# Nanobody mutations at the surface of an Hpt domain

The target is an Hpt domain protein from Rhodobacterales: MIDWDRVRNLRDEIGADAFEEVVDLFLEEVQTEIDRLRAPREALDIEGQLHFLKGSALNLGFIAFSDLCHAGEAAAAAGQGGRVDLTEILCCFEQSKAAFLAGLTAEVMAA

The starting nanobody, numbered sequentially along its chain, is: EVQLVESGGGLVQPGRSLTLSCAASGFTLSKMIMGWYRQAPGKQRELVAAIVRERIKYIDSVRGRFTISRDNAKNSIYLQMNSLRPEDTALYYCARLWGVGGSETAVAYWGQGTQVTVSS

Co-folded model of the target and the binder:
């Protein structure tokens, strides 16, 4: 669900002293975009929103969530945005965030 | 709405200097990972330099010649390019980033680009 090697690399890229603040800002921005996906489907830019979420997910190490965003983006680009299971995407994000926060100390901060 | 607007590109002779500017709106860039990418003709966009807080990264081909900087009061970043070479010819993009790994998937937002041409 979480690519902890990527998360450790992100910490090295940012610096340990700034890592938590930058990640908090990234998660806030991603959460805002996630909340926008709860709007009525006709108000959404599914392809663009999932493209944004895919990029953020890859870099946060949310690999399961990134795969769903990639598949949904591809479906929307092919004119099949109406078939994208947004409920599955939203649920995967919440599970990924919970797993990330639960594992962060053991996988990144204690190592 | 997030916007990144580059300026300062132009035609210059080898060995000369040029400064690119990027004005950001819709977010406070001092708290974010910011960078410059470039795209030479027929090539993919590549990371040139990135800045986050006090940390700065350059690709090897520009280290010692290019300097990235930030002006928080103007919500802007700059790329000072010294000792320019013909291989630096490219369209230069300001970018807000998720990371500094150098792929295009690390880019959250792109600017429109500003052309730098280095020729005799």

All structures and binding effects described here are computed, not measured.

## CDR3 around the target's Phe26 and Asn59

The first candidate carries W98F. The binder's Trp98, in CDR3, lies against the target's Phe26, Phe52, Gly55, Ser56 and Asn59. What W98F does, basically, is reduce predicted binding. The nanobody docks differently, with Phe98 on the target's Leu10, Val22, Phe26 and Asn59. The smaller ring probably cannot span the surface that the indole covers, and the starting sequence remains the working design.

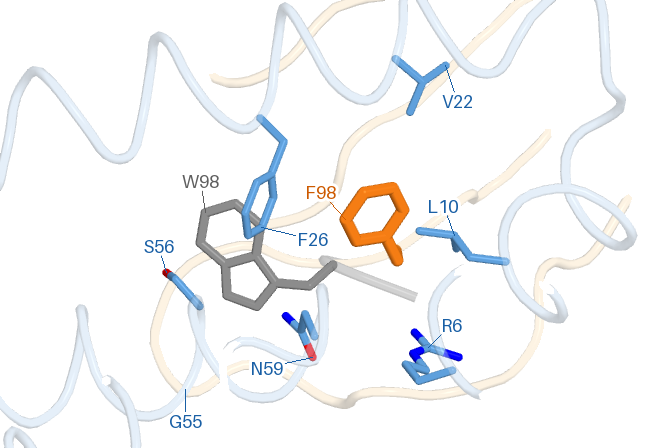
W98F, with the old side chain in gray, the new one in orange, and target residues including Leu10, Val22, Phe26 and Asn59 in blue. Here and below, any dashes link polar atoms that lie close in one sampled model; only those that persist from model to model count as bonds in the text.

Next door, G99E replaces a glycine that only grazes the target's Arg6, Glu13 and Asn59. Once it is made, the modelled interaction is undermined. The binder sits in another orientation, where Glu99 just brushes the target's Phe26 and Asn59. There may be too little room for a long, charged side chain in the original arrangement.

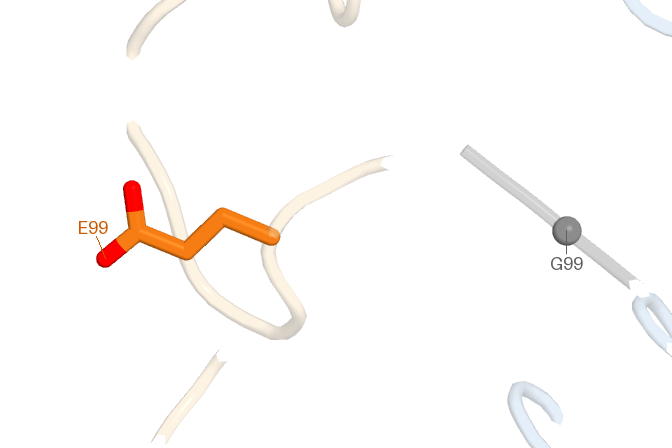
G99E, with the old binder superimposed on the new pose.

G99S and G102D come together, changing that same glycine and another in CDR3 that has no lasting contact with the target. This mutant should, by prediction, bind more avidly than the working design. Ser99 hydrogen-bonds to the target's Asn59, while Asp102 finds no stable partner. The binder's Met32 gains contact with target Phe26, and its Thr105 leaves target Leu58. The new hydrogen bond is a plausible cause, but neither mutation is tested alone. Both are carried forward.

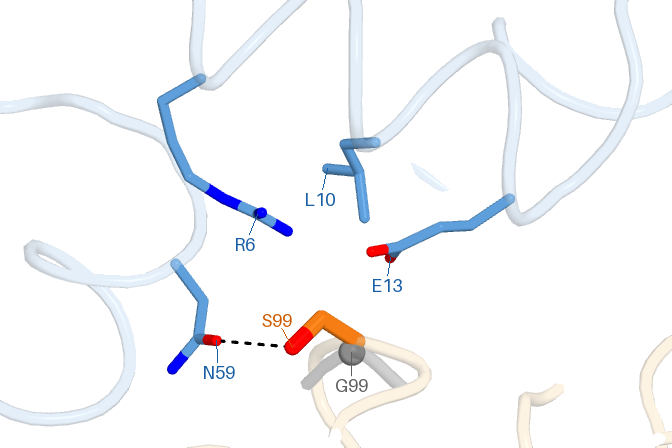
G99S beside the target's Arg6, Leu10, Glu13 and Asn59.

## The nonpolar contacts of CDR1 and CDR3

I33V is paired with V100W. In CDR1, Ile33 rests on the target's Ile14 and Phe26; in CDR3, Val100 leans on target Glu13 and hydrogen-bonds to it through its own backbone. The pair leaves the nanobody a much weaker predicted binder, with no reliable placement on the target. Lost packing at 33 or excess bulk at 100 could each be responsible.

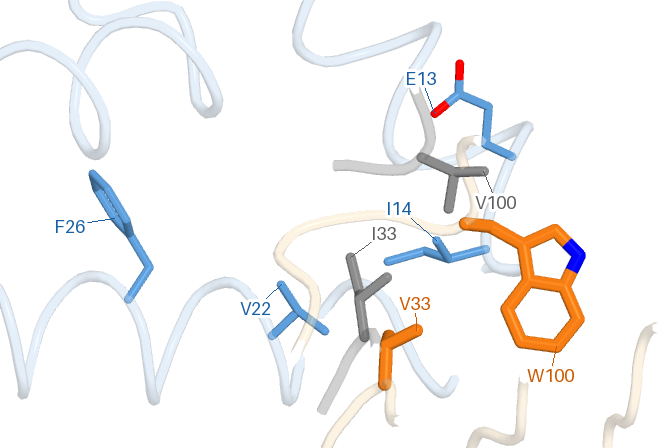
V100W and I33V with the target's Glu13, Ile14, Val22 and Phe26.

W98Y returns to the tryptophan that reaches from the target's Phe26 to Phe52 and Asn59. Its computed effect is to reduce binding sharply, and no convincing complex emerges. Since phenylalanine also falls short, I infer that aromaticity alone is insufficient and that the breadth of the indole matters.

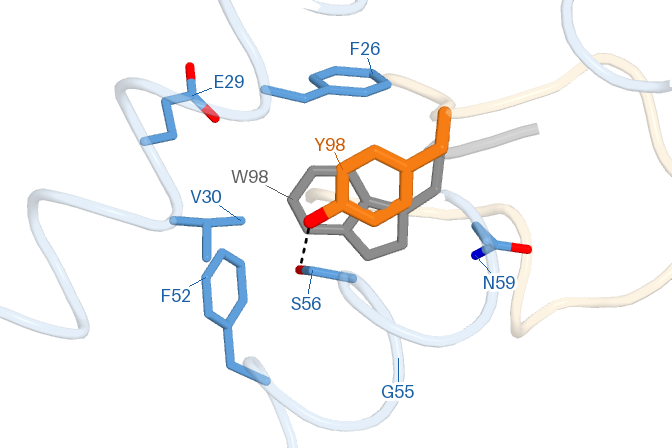
W98Y among target residues including Phe26, Glu29, Phe52 and Asn59.

Y109I changes a CDR3 tyrosine that, in the working design, lies on the target's Phe52 and hydrogen-bonds to its Glu29. With isoleucine there, the predicted interaction is severely undermined. The docking is too uncertain to read contacts from, but isoleucine has neither the ring nor the hydroxyl, which likely explains the loss.

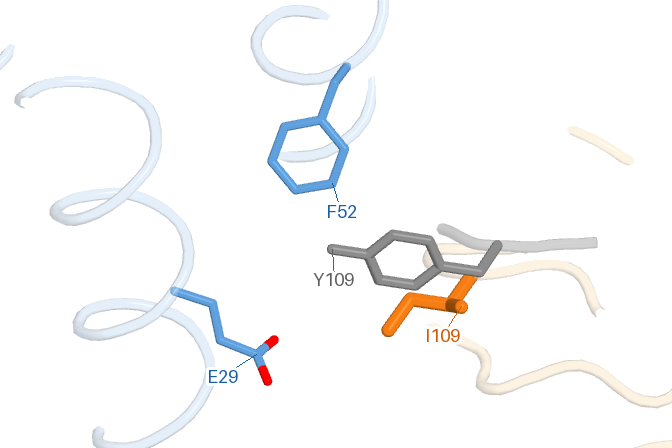
Y109I next to the target's Glu29 and Phe52.

Y109M puts a flexible side chain in place of the same partner of target Glu29 and Phe52. This mutant is expected to bind far less avidly than the working design, and it too lacks a well-defined pose. Hydrophobicity, whether branched or flexible, seems a poor substitute for a flat ring with a polar tip.

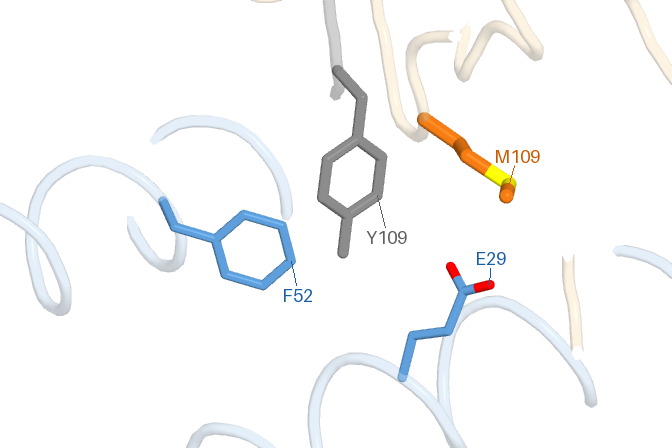
Y109M next to the target's Glu29 and Phe52.

## The polar contacts of CDR3 and CDR2

S99I replaces the serine that hydrogen-bonds to the target's Asn59. It leaves the nanobody a far weaker binder in the prediction. Ile99 still bonds to that asparagine, but through its backbone and in a different binding orientation. As with glutamate, the side chain is probably too large for the site.

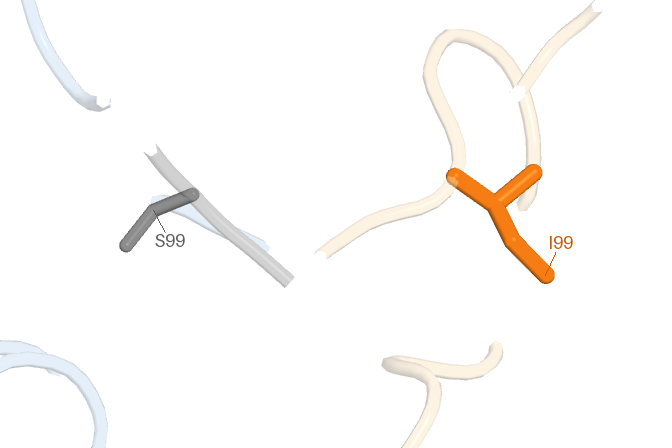
S99I, with the old binder overlaid on the new pose.

In CDR2, R53V changes an arginine that touches the target's Ala18 and forms a salt bridge with its Glu21. What this does is cut predicted binding steeply. Val53 keeps the Ala18 contact but cannot pair with the acid. The binder's Lys31 now touches that glutamate and its Arg55 bonds to the backbone of target Asp12, while Trp98 and Val100 lose their packing on target Gly55 and Glu13, respectively. The salt bridge may therefore help seat the wider interface.

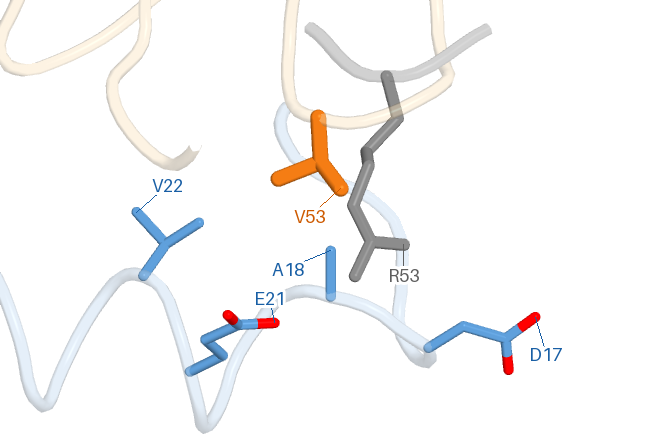
R53V facing the target's Asp17, Ala18, Glu21 and Val22.

I33G and R55T together alter the isoleucine on target Ile14 and Phe26 and the CDR2 arginine lying against target Gly15. Once both are made, the computed interaction is badly undermined, and the binder has no dependable position. Glycine would plausibly leave a hole in the hydrophobic contact, though its share cannot be separated from that of Thr55.

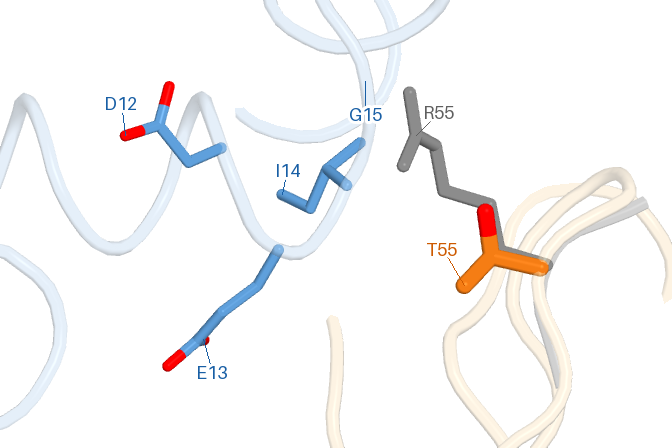
R55T, with the variant placed on the earlier design's pose, near the target's Asp12, Glu13, Ile14 and Gly15.

S99D swaps the hydroxyl that bonds to target Asn59 for a carboxylate. The mutant is predicted to bind much less avidly than the working design. Asp99 reaches the asparagine through its backbone, and the nanobody shifts. Its Lys31 comes off target Leu25, its Met32 comes off target Phe26, and its Arg53 loses the salt bridge to target Glu21. Even modest extra bulk seems hard to accommodate here, at least when charged.

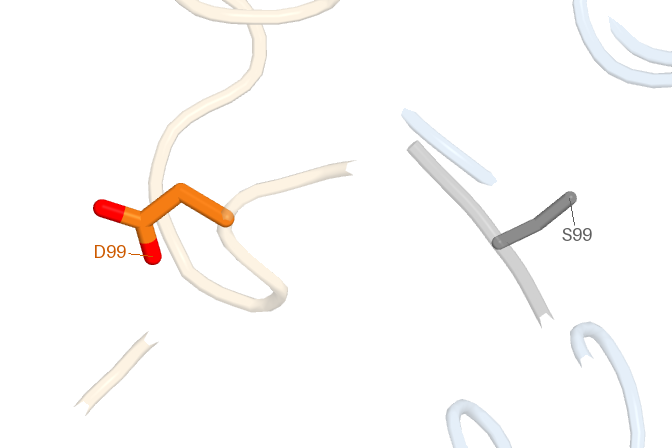
S99D, with the old binder superimposed on the new pose.

R55L with S99H changes the binder's contacts to target Gly15 and Asn59, respectively. The combination leaves a much weaker binder in the model, without a trustworthy docking geometry. Histidine fits the pattern of larger residues faring poorly at 99, but the leucine may contribute too.

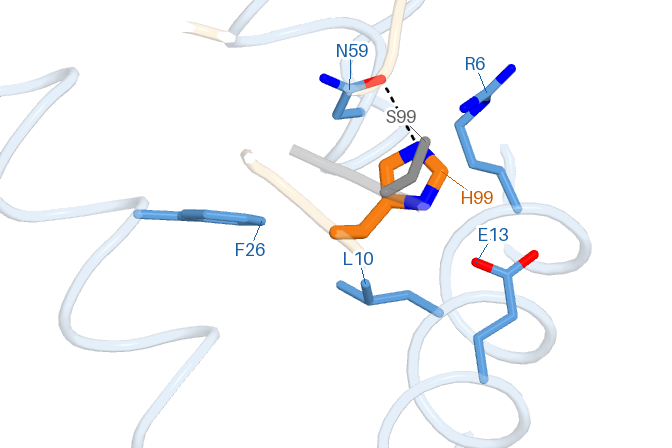
S99H with the target's Arg6, Leu10, Glu13, Phe26 and Asn59.

## Around the target's Glu13 and Ile14

V100H replaces the valine that sits against target Glu13 and makes a main-chain hydrogen bond to it. Basically, it reduces predicted binding by a wide margin, and no clear pose remains. Histidine offers the same backbone groups, so the likely trouble is its larger, more polar side chain. That would also be consistent with the earlier candidate containing Trp100.

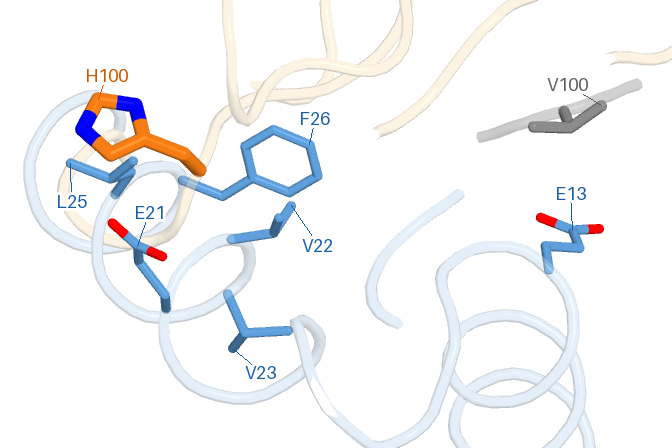
V100H, with the variant placed on the earlier design's pose, and target residues including Glu13, Val22, Leu25 and Phe26.

G101E adds a side chain to a CDR3 glycine that makes no persistent target contact. Once it is made, the modelled interaction is strengthened. Glu101 forms a salt bridge with the target's Arg6, although it also comes near the negative charge of target Glu13. The binder's Arg55 regains packing on target Ile14, as does its Thr105 on target Leu58. The attraction and added packing apparently outweigh the repulsion, and G101E joins the working design.

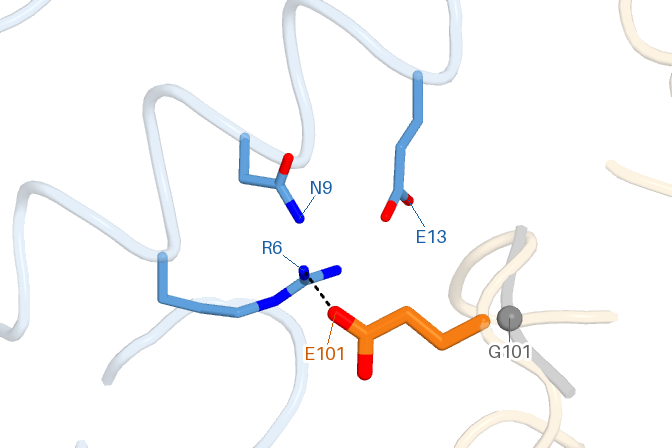
G101E with the target's Arg6, Asn9 and Glu13.

R53K and R55Y change both CDR2 arginines. Arg53 touches target Ala18 and pairs with target Glu21, while Arg55 lies on target Ile14 and Gly15 and bonds to the Ile14 backbone. The double mutant is expected to bind far less avidly than the working design, and it cannot be placed with confidence. Lysine keeps the charge but may lack the right geometry, or tyrosine may fit poorly against the target backbone; this candidate cannot distinguish the two.

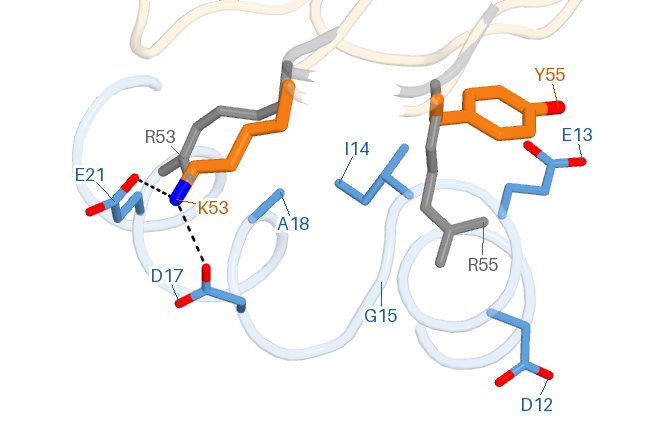
R55Y and R53K with target residues including Ile14, Gly15, Ala18 and Glu21.

## CDR1 beside the contact surface

L29V shortens a CDR1 leucine that has no regular contact with the target. It leaves the nanobody a stronger predicted binder and is kept. Val29 has no regular contact either, so the interface does not explain the gain. An effect on the shape of CDR1 is only a guess.

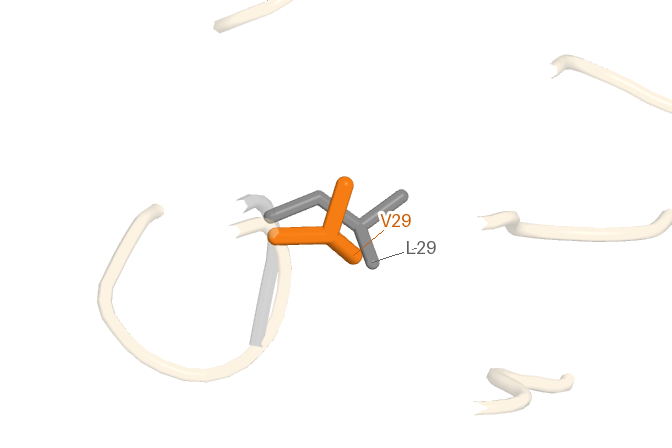
L29V in the binder.

## The whole interface

The best design overall combines L29V, G99S, G101E and G102D. It is predicted to bind far better than the starting nanobody, with a confidently modelled interface.

Its sequence is: EVQLVESGGGLVQPGRSLTLSCAASGFTVSKMIMGWYRQAPGKQRELVAAIVRERIKYIDSVRGRFTISRDNAKNSIYLQMNSLRPEDTALYYCARLWSVEDSETAVAYWGQGTQVTVSS

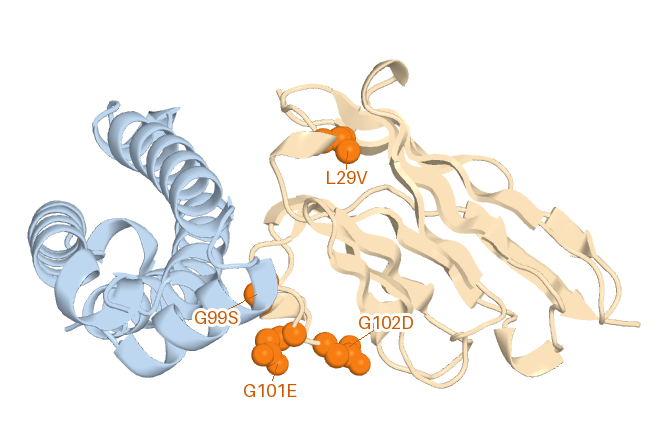
The final complex, with the target in pale blue, the binder in pale orange, and the side chains introduced by L29V, G99S, G101E and G102D as orange spheres.

The predictions favor a binder that covers the target's nonpolar helical surface. Trp98 supplies a broad ring against target Phe26 and Phe52, and Tyr109 supplies both a ring for Phe52 and a hydrogen bond to target Glu29. The binder's Lys31, Met32, Ile33 and Val52 extend the packing over target Ile14, Val22, Leu25 and Phe26, though none of the four is tested alone.

Around that center, the favored design matches charges: binder Arg53 with target Glu21, binder Arg96 with target Glu29, and binder Glu101 with target Arg6. Its Arg55 holds the target backbone at Ile14. In CDR3, the predictions prefer a small serine at 99, bonded to target Asn59, and a compact valine at 100. Away from the contacts they prefer Val29, while the contribution of Asp102 is unresolved. They argue against shrinking Trp98, making Tyr109 aliphatic, removing the charge at 53, or putting larger side chains at 99 and 100.